Nanobody design against a Sphingobacterium N-acetyltransferase domain-containing protein

The target was an N-acetyltransferase domain-containing protein from Sphingobacterium.

Target sequence: MKIITKFVIATEQDIEKLSMLAKDISTEKFSLVVEEQQLRTYLAANFNEKHLLKEVNSLSNQWLMVSVDDRPAGFARITSKGIRPDMAPRKRMIRIADFGILKVYANTTAKDSLLQKCLELCRSYDSIWIAEYVEDSLKEYFERNAFITLHNSGEHEGLLLPAVYMLREQP

Starting nanobody, numbered sequentially along the chain: QVQLQESGGGLVQPGGSLRLSCAASGSSVSDSVVGWYRQAPGKQREPVAISYSGDITGYAEPVKGRFTISRDNAQNKVYLQMNSLKPEDTAVYYCWLRSILTRPSSWGQGTQVTVSS

Predicted complex (target, then binder):
Amino acid sequence: MKIITKFVIATEQDIEKLSMLAKDISTEKFSLVVEEQQLRTYLAANFNEKHLLKEVNSLSNQWLMVSVDDRPAGFARITSKGIRPDMAPRKRMIRIADFGILKVYANTTAKDSLLQKCLELCRSYDSIWIAEYVEDSLKEYFERNAFITLHNSGEHEGLLLPAVYMLREQP
Amino acid sequence: QVQLQESGGGLVQPGGSLRLSCAASGSSVSDSVVGWYRQAPGKQREPVAISYSGDITGYAEPVKGRFTISRDNAQNKVYLQMNSLKPEDTAVYYCWLRSILTRPSSWGQGTQVTVSS
């Protein structure tokens, strides 16, 4: 079993793979908690190929994809975008967004490969933050990886679902 | 030089309570992110409770509702109130502090907490 995490490159082939993967993962995550038409609108707005091409080319973002035996399995975005938690404003913080793995790969080390690459790329920051839907199955996974859940709450961008902030303090 | 000294560890029965204290010098607790980490034998050091600016705190899931972090800015101290202790809470507990403007963070020497019949 070959598990590799790489940057997403702004080619037609990579963007098509990312679009399909992101829609599939988001459907697995939200289909039972969001009305079908609302979810369809969210996917079309956020994960269409034209939008993703712009996002991958943005200096604000670094997009990562993990593959299992050359098949797309998961993705994440490292980004300076988003409303960070209201705390020490002089602290250098960076966000991991849209971290997700297809359920079929849940029992592989794909999520570990993806997270380790994210942590390597965030090494120069003081803190890494996540804002995720409160019932996300990955919440416990992040907590086992030195993320701590804050008592304040947020809202998932674009779906009006409750979210929690999680932080990881870097050495 | 920032220095952190923990106290209050010890042996306690399941269901008991302990209060850990951390005295800081060389940096102000009021201007810092402060917290408690723990390390059980054979495991990686993990965060337990972290206090950020204002009223923002975070707790590890296994300790939520049982542990409370607090500060005494006048005495430059950090506390961890540990209630309803369980055998899985057995670990060395470390005080941790990071000034907003300085790196790297500072660690205490640790205090042993043992929860056993």

All structures and binding effects described here were computed, and none was measured.

The first mutant was S105T, in the binder's CDR3, where Ser105 made only light contact with the target's Pro171. It ranked worse than the starting design, which remained the parent sequence. The threonine variant could not be placed reliably on the target, so its contacts were unknown. Threonine keeps the hydroxyl but adds a methyl group close to the backbone, and there may have been too little room for it.

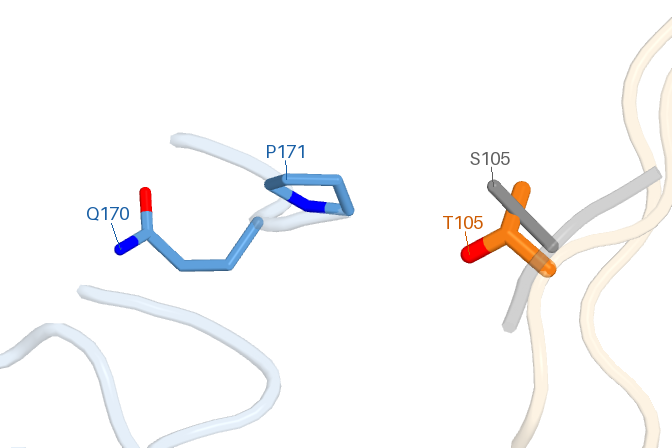
S105T near target Gln170 and Pro171, with the old side chain in gray, the new one in orange and target residues in blue. Throughout, dashed lines are the polar contacts of just the one model drawn; some don't hold up in repeat predictions, and the text doesn't count them.

R103L replaced a CDR3 arginine that formed a salt bridge with the target's Asp126. Computed binding went down, and the parent sequence was kept. No dependable model of the complex emerged. Leucine cannot pair with a carboxylate, so loss of the salt bridge was the likely cause.

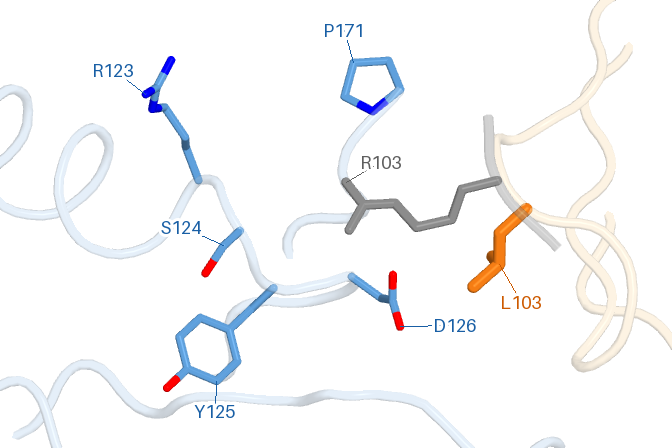
R103L beside target Arg123, Ser124, Tyr125, Asp126 and Pro171.

In W96R, the residue replaced was a CDR3 tryptophan that lay against the target's Glu169. This mutant was a poorer predicted binder and was dropped. Its position on the target was uncertain. Although arginine could in principle pair with glutamate, the broad, rigid indole probably offered a surface, or support for the loop, that a flexible side chain could not.

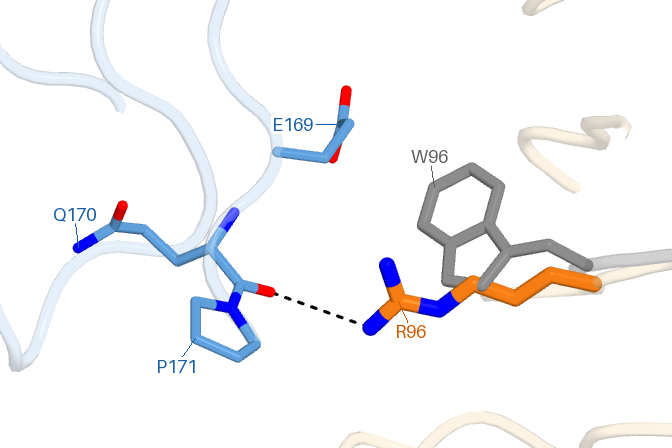
W96R with target Glu169, Gln170 and Pro171.

R103I put isoleucine in place of the CDR3 arginine paired with the target's Asp126. It ranked lower than the parent sequence, and Arg103 stayed. As with leucine, no trustworthy binding geometry was found, which suggested that aliphatic bulk was no substitute for the charged group.

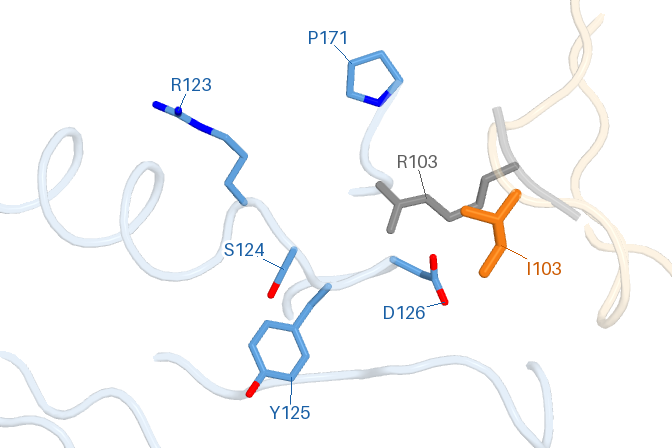
R103I beside target Arg123, Ser124, Tyr125, Asp126 and Pro171.

T57K altered CDR2, where the backbone of Thr57 was hydrogen bonded to the backbone of the target's His151. The replacement was expected to hurt and was not kept. The complex was too uncertain to show what lysine touched. A backbone bond needs no particular side chain, but the β-branched threonine may have helped hold this stretch in an extended shape.

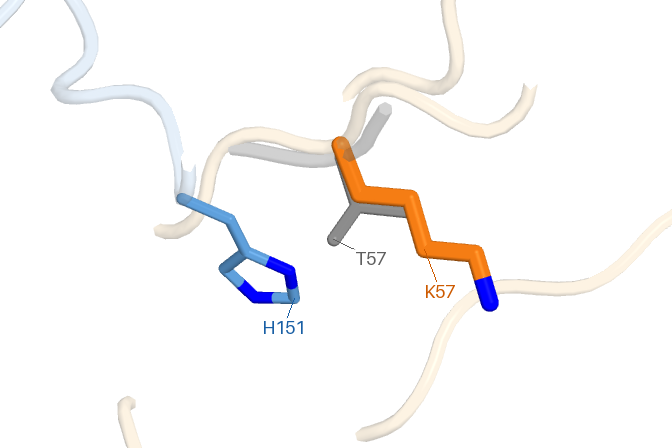
T57K next to target His151.

G54E introduced glutamate at a CDR2 glycine that had no consistent contact with the target. The mutant ranked better and became the parent sequence. Glu54 made no lasting contact either, and the hydrogen bonds from binder Tyr52 to target Glu169 and from binder Thr57 to target His151 disappeared. The contacts therefore did not explain the gain. One possibility was that removing a flexible glycine changed the preferred shape of the loop.

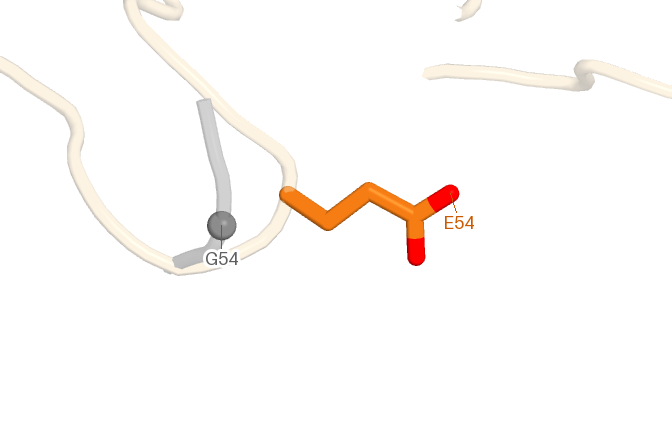
G54E, with the old binder laid onto the new pose and no target residue close enough to draw.

I100Y changed a CDR3 isoleucine that rested against the target's loop residues Pro89 and Arg90. Computed binding was about the same, so the parent sequence was retained. Tyr100 only grazed Pro89. Since the closer contact was lost at no evident cost, it probably contributed little in this design.

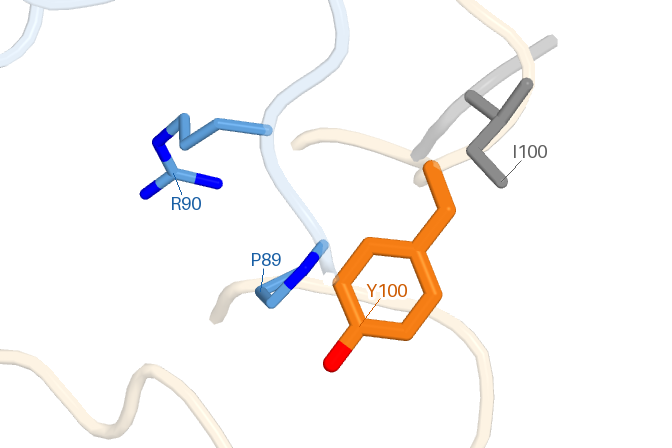
I100Y beside target Pro89 and Arg90.

R103Y placed an aromatic ring at CDR3 position 103. In the parent sequence, Arg103 formed its salt bridge with target Asp126 while lying against the similarly charged target Arg92. The mutant ranked far worse and was discarded. It had no well-defined placement on the target. Any relief of repulsion from Arg92 was apparently outweighed by losing the attraction to Asp126.

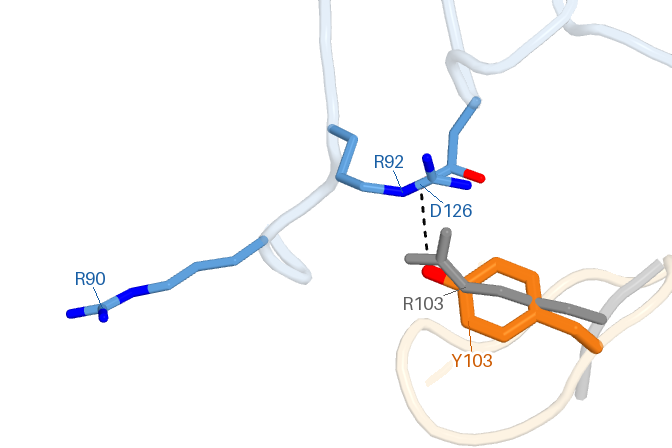
R103Y among target Arg90, Arg92 and Asp126.

Y59F removed the hydroxyl from a CDR2 tyrosine that brushed the target's Ile148, Thr149 and His151. The result was a poorer predicted binder, and Tyr59 stayed. Phe59 still lightly touched Ile148 and Thr149 but no longer reached His151. The hydroxyl may have supplied a weak polar contact at this edge of the site.

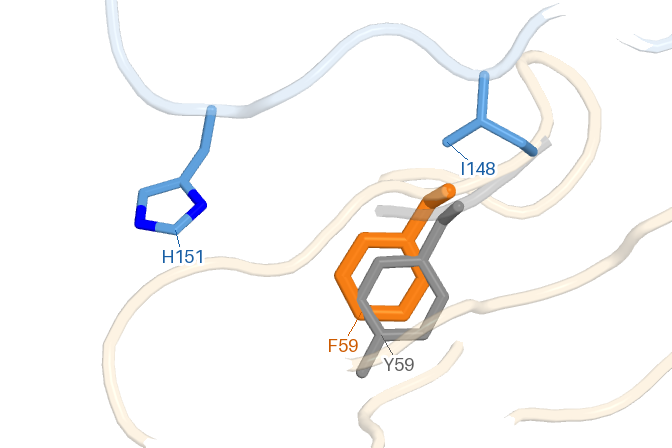
Y59F with target Ile148 and His151.

With I100F, phenylalanine replaced the CDR3 isoleucine that sat against target Pro89 and Arg90. The ranking was essentially unchanged, and the replacement was not carried forward. Phe100 settled against target Ala88 instead, while binder Arg103 lost its close contact with target Arg92. Together with the tyrosine result, this suggested that the target loop could accommodate several large side chains without favoring one.

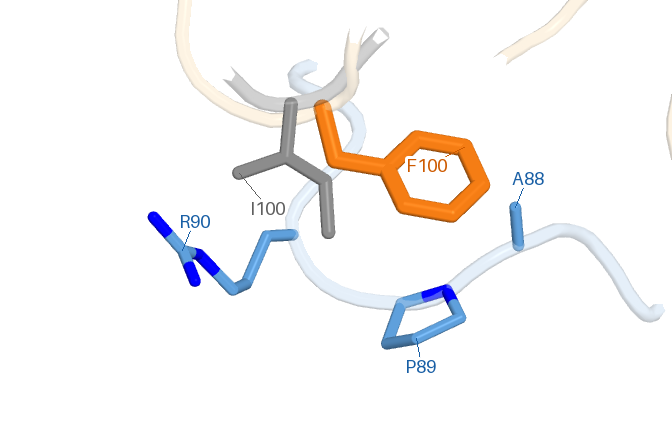
I100F along target Ala88, Pro89 and Arg90.

R98K exchanged one positive residue for another in CDR3. Arg98 lay against the target's Asp126, hydrogen bonded to its backbone and formed a salt bridge with target Glu169. Computed binding went down sharply, so arginine was kept. The lysine variant could not be positioned with any certainty. Charge alone seemed insufficient, perhaps because lysine is shorter and lacks the flat guanidinium group that can engage several partners at once.

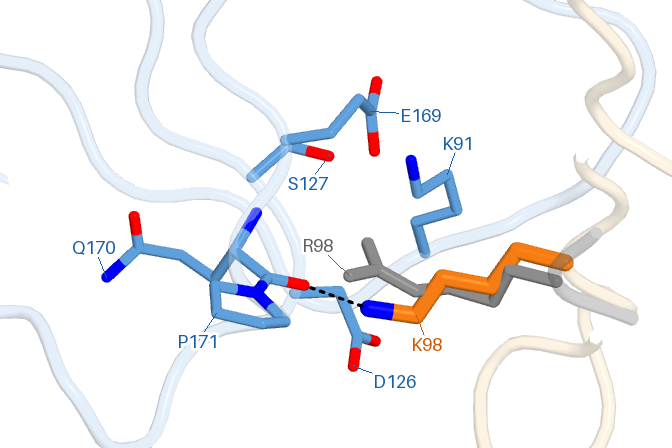
R98K surrounded by target Lys91, Asp126, Ser127, Glu169, Gln170 and Pro171.

P104R replaced a CDR3 proline that was in marginal contact with the target's Pro171. This mutant ranked far higher, and the parent sequence became G54E+P104R. Arg104 had no persistent partner on the target, and binder Ile100 lost its contact with target Arg90, so the contacts did not account for the improvement. Releasing the backbone constraint of proline might have let the loop sit more comfortably, although an effect of the added charge was also possible.

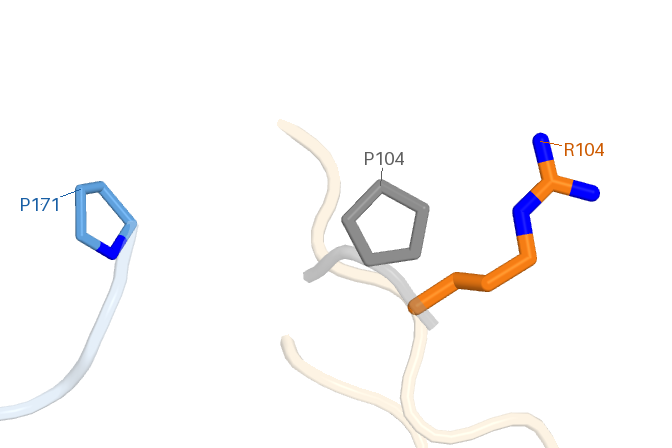
P104R near target Pro171.

D31I put a hydrophobic residue in CDR1, where Asp31 had no regular contact with the target. It was a much poorer predicted binder and was set aside. No reliable complex was obtained, and the contacts offered no explanation. The aspartate may have mattered for the shape of CDR1 or for the binder's charge balance.

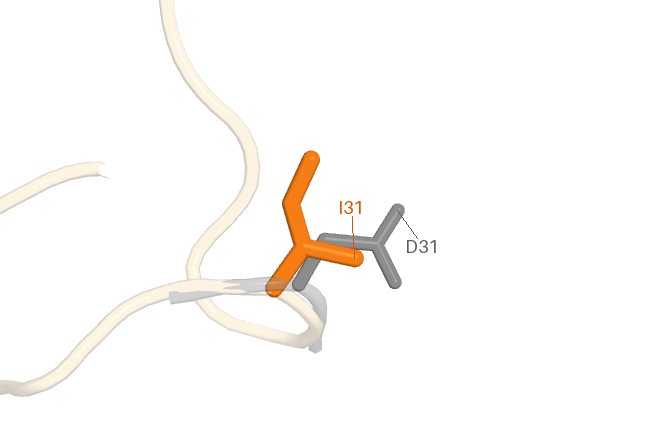
D31I, with no target residue near enough to be shown.

I56R changed a CDR2 isoleucine that nestled against the target's Met87. The mutant ranked far lower, leaving the parent sequence as it was. Its binding geometry was unresolved. A long, charged side chain was probably a poor match for the nonpolar methionine surface that isoleucine had covered.

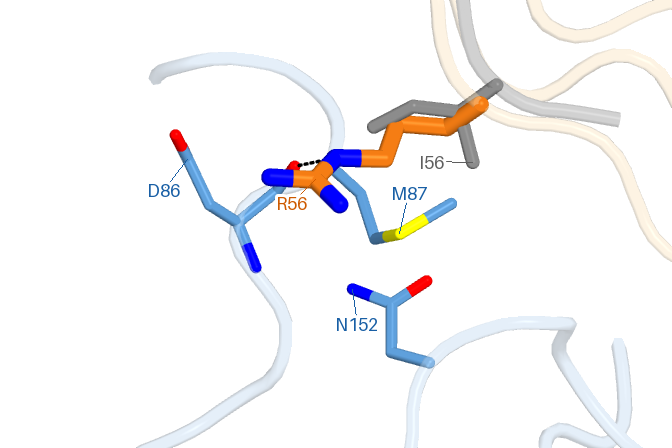
I56R with target Asp86, Met87 and Asn152.

G58N added a side chain at a CDR2 glycine that skimmed the target's strand residues Ile148 and Leu150. The replacement was expected to hurt considerably and was not adopted. The model gave no credible placement for this mutant. Glycine may have allowed a close approach to the strand that asparagine obstructed.

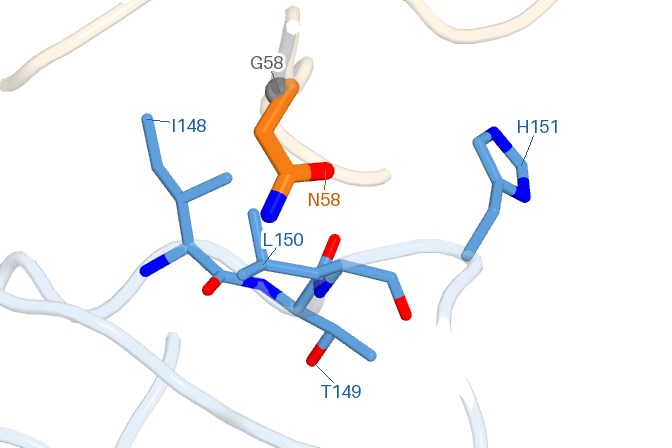
G58N laid onto the earlier design's pose, beside target Ile148, Thr149, Leu150 and His151.

V33T swapped a methyl group for a hydroxyl in CDR1, where Val33 had no stable contact with the target. Computed binding went up, and the replacement joined the parent sequence. Thr33 formed a hydrogen bond with target Lys91. In CDR3, Arg98 gained contact with target Gln170, and Ile100 and Leu101 both came to rest against target Arg90. Threonine probably suited the site because it offered the lysine a polar partner while keeping the size and branching of valine.

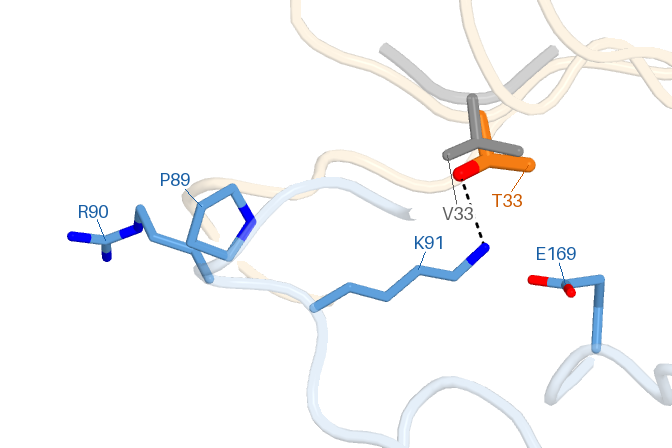
V33T with target Pro89, Arg90, Lys91 and Glu169.

R103Y was then made in this new parent sequence. Here the binder's Arg103 hydrogen bonded to the backbone of target Arg90, lay against target Arg92 and Asp126, and kept its salt bridge with Asp126. The mutant ranked far worse and was rejected. Tyr103 touched Arg90 and Asp126 but made neither the salt bridge nor the hydrogen bond. Binder Tyr37 and Trp96 gained contact with target Pro171, whereas binder Ile56, Arg98 and Ile100 lost contact with target Met87, Gln170 and Arg90, respectively. This pattern suggested that the binder shifted once the arginine no longer anchored it.

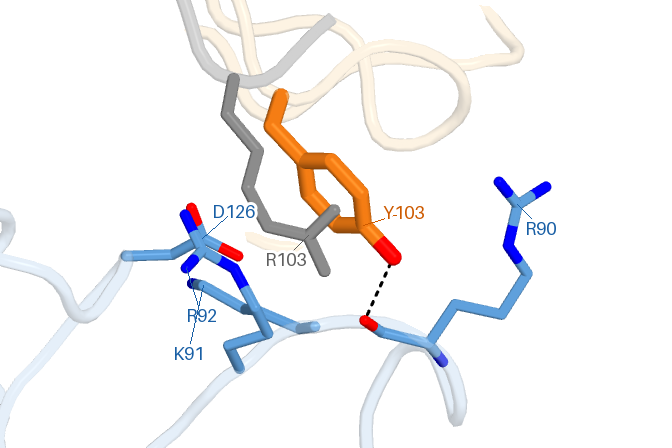
R103Y among target Arg90, Lys91, Arg92 and Asp126.

The best design overall was V33T+G54E+P104R, which ranked far better than the starting nanobody and had a confidently predicted interface.

Final sequence: QVQLQESGGGLVQPGGSLRLSCAASGSSVSDSTVGWYRQAPGKQREPVAISYSEDITGYAEPVKGRFTISRDNAQNKVYLQMNSLKPEDTAVYYCWLRSILTRRSSWGQGTQVTVSS

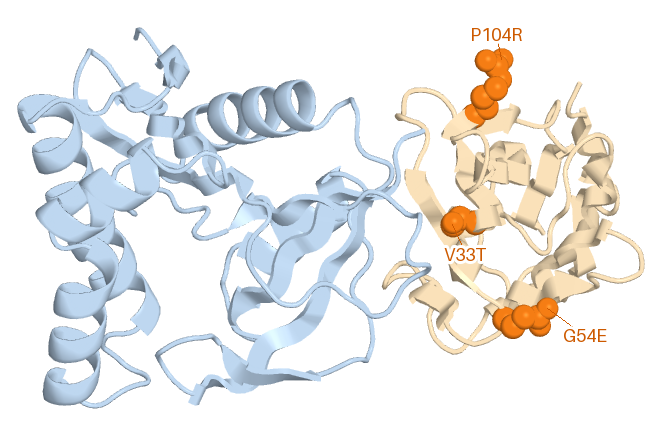
The whole final complex, with the target in pale blue, the binder in pale orange and the side chains that differ from the start as orange spheres.

The predictions favored a binder with arginines at CDR3 positions 98 and 103, both of which formed salt bridges with target Asp126 in the final model. Lysine did not substitute at 98, nor did leucine, isoleucine or tyrosine at 103. Nearby, they favored tryptophan at 96 against target Glu169 and a small serine at 105, which ended up hydrogen bonded to the backbone of target Gln170. At the target's basic loop, a small hydroxyl-bearing residue at binder position 33 suited Lys91, while position 100 accepted isoleucine, phenylalanine or tyrosine about equally.

The other side of the modelled interface was largely nonpolar. Binder Pro47 and Ile50 covered target Ile148, and binder Tyr52 lay across target Met87, Leu150, Leu167 and Glu169, although these binder positions were never varied. In the same region, the predictions favored hydrophobic Ile56 against target Met87, along with Thr57, a bare glycine at 58 and the hydroxyl of Tyr59. They also preferred glutamate to glycine at 54 and arginine to proline at 104, for reasons the contacts did not reveal.

The replacements to avoid, on these predictions, were those that removed either anchoring arginine, put a positive side chain at 56, 57 or 96, added bulk at 58 or 105, or exchanged Asp31 for isoleucine. A lack of direct contact did not make a position neutral, since replacements at 31, 54 and 104 all moved computed binding.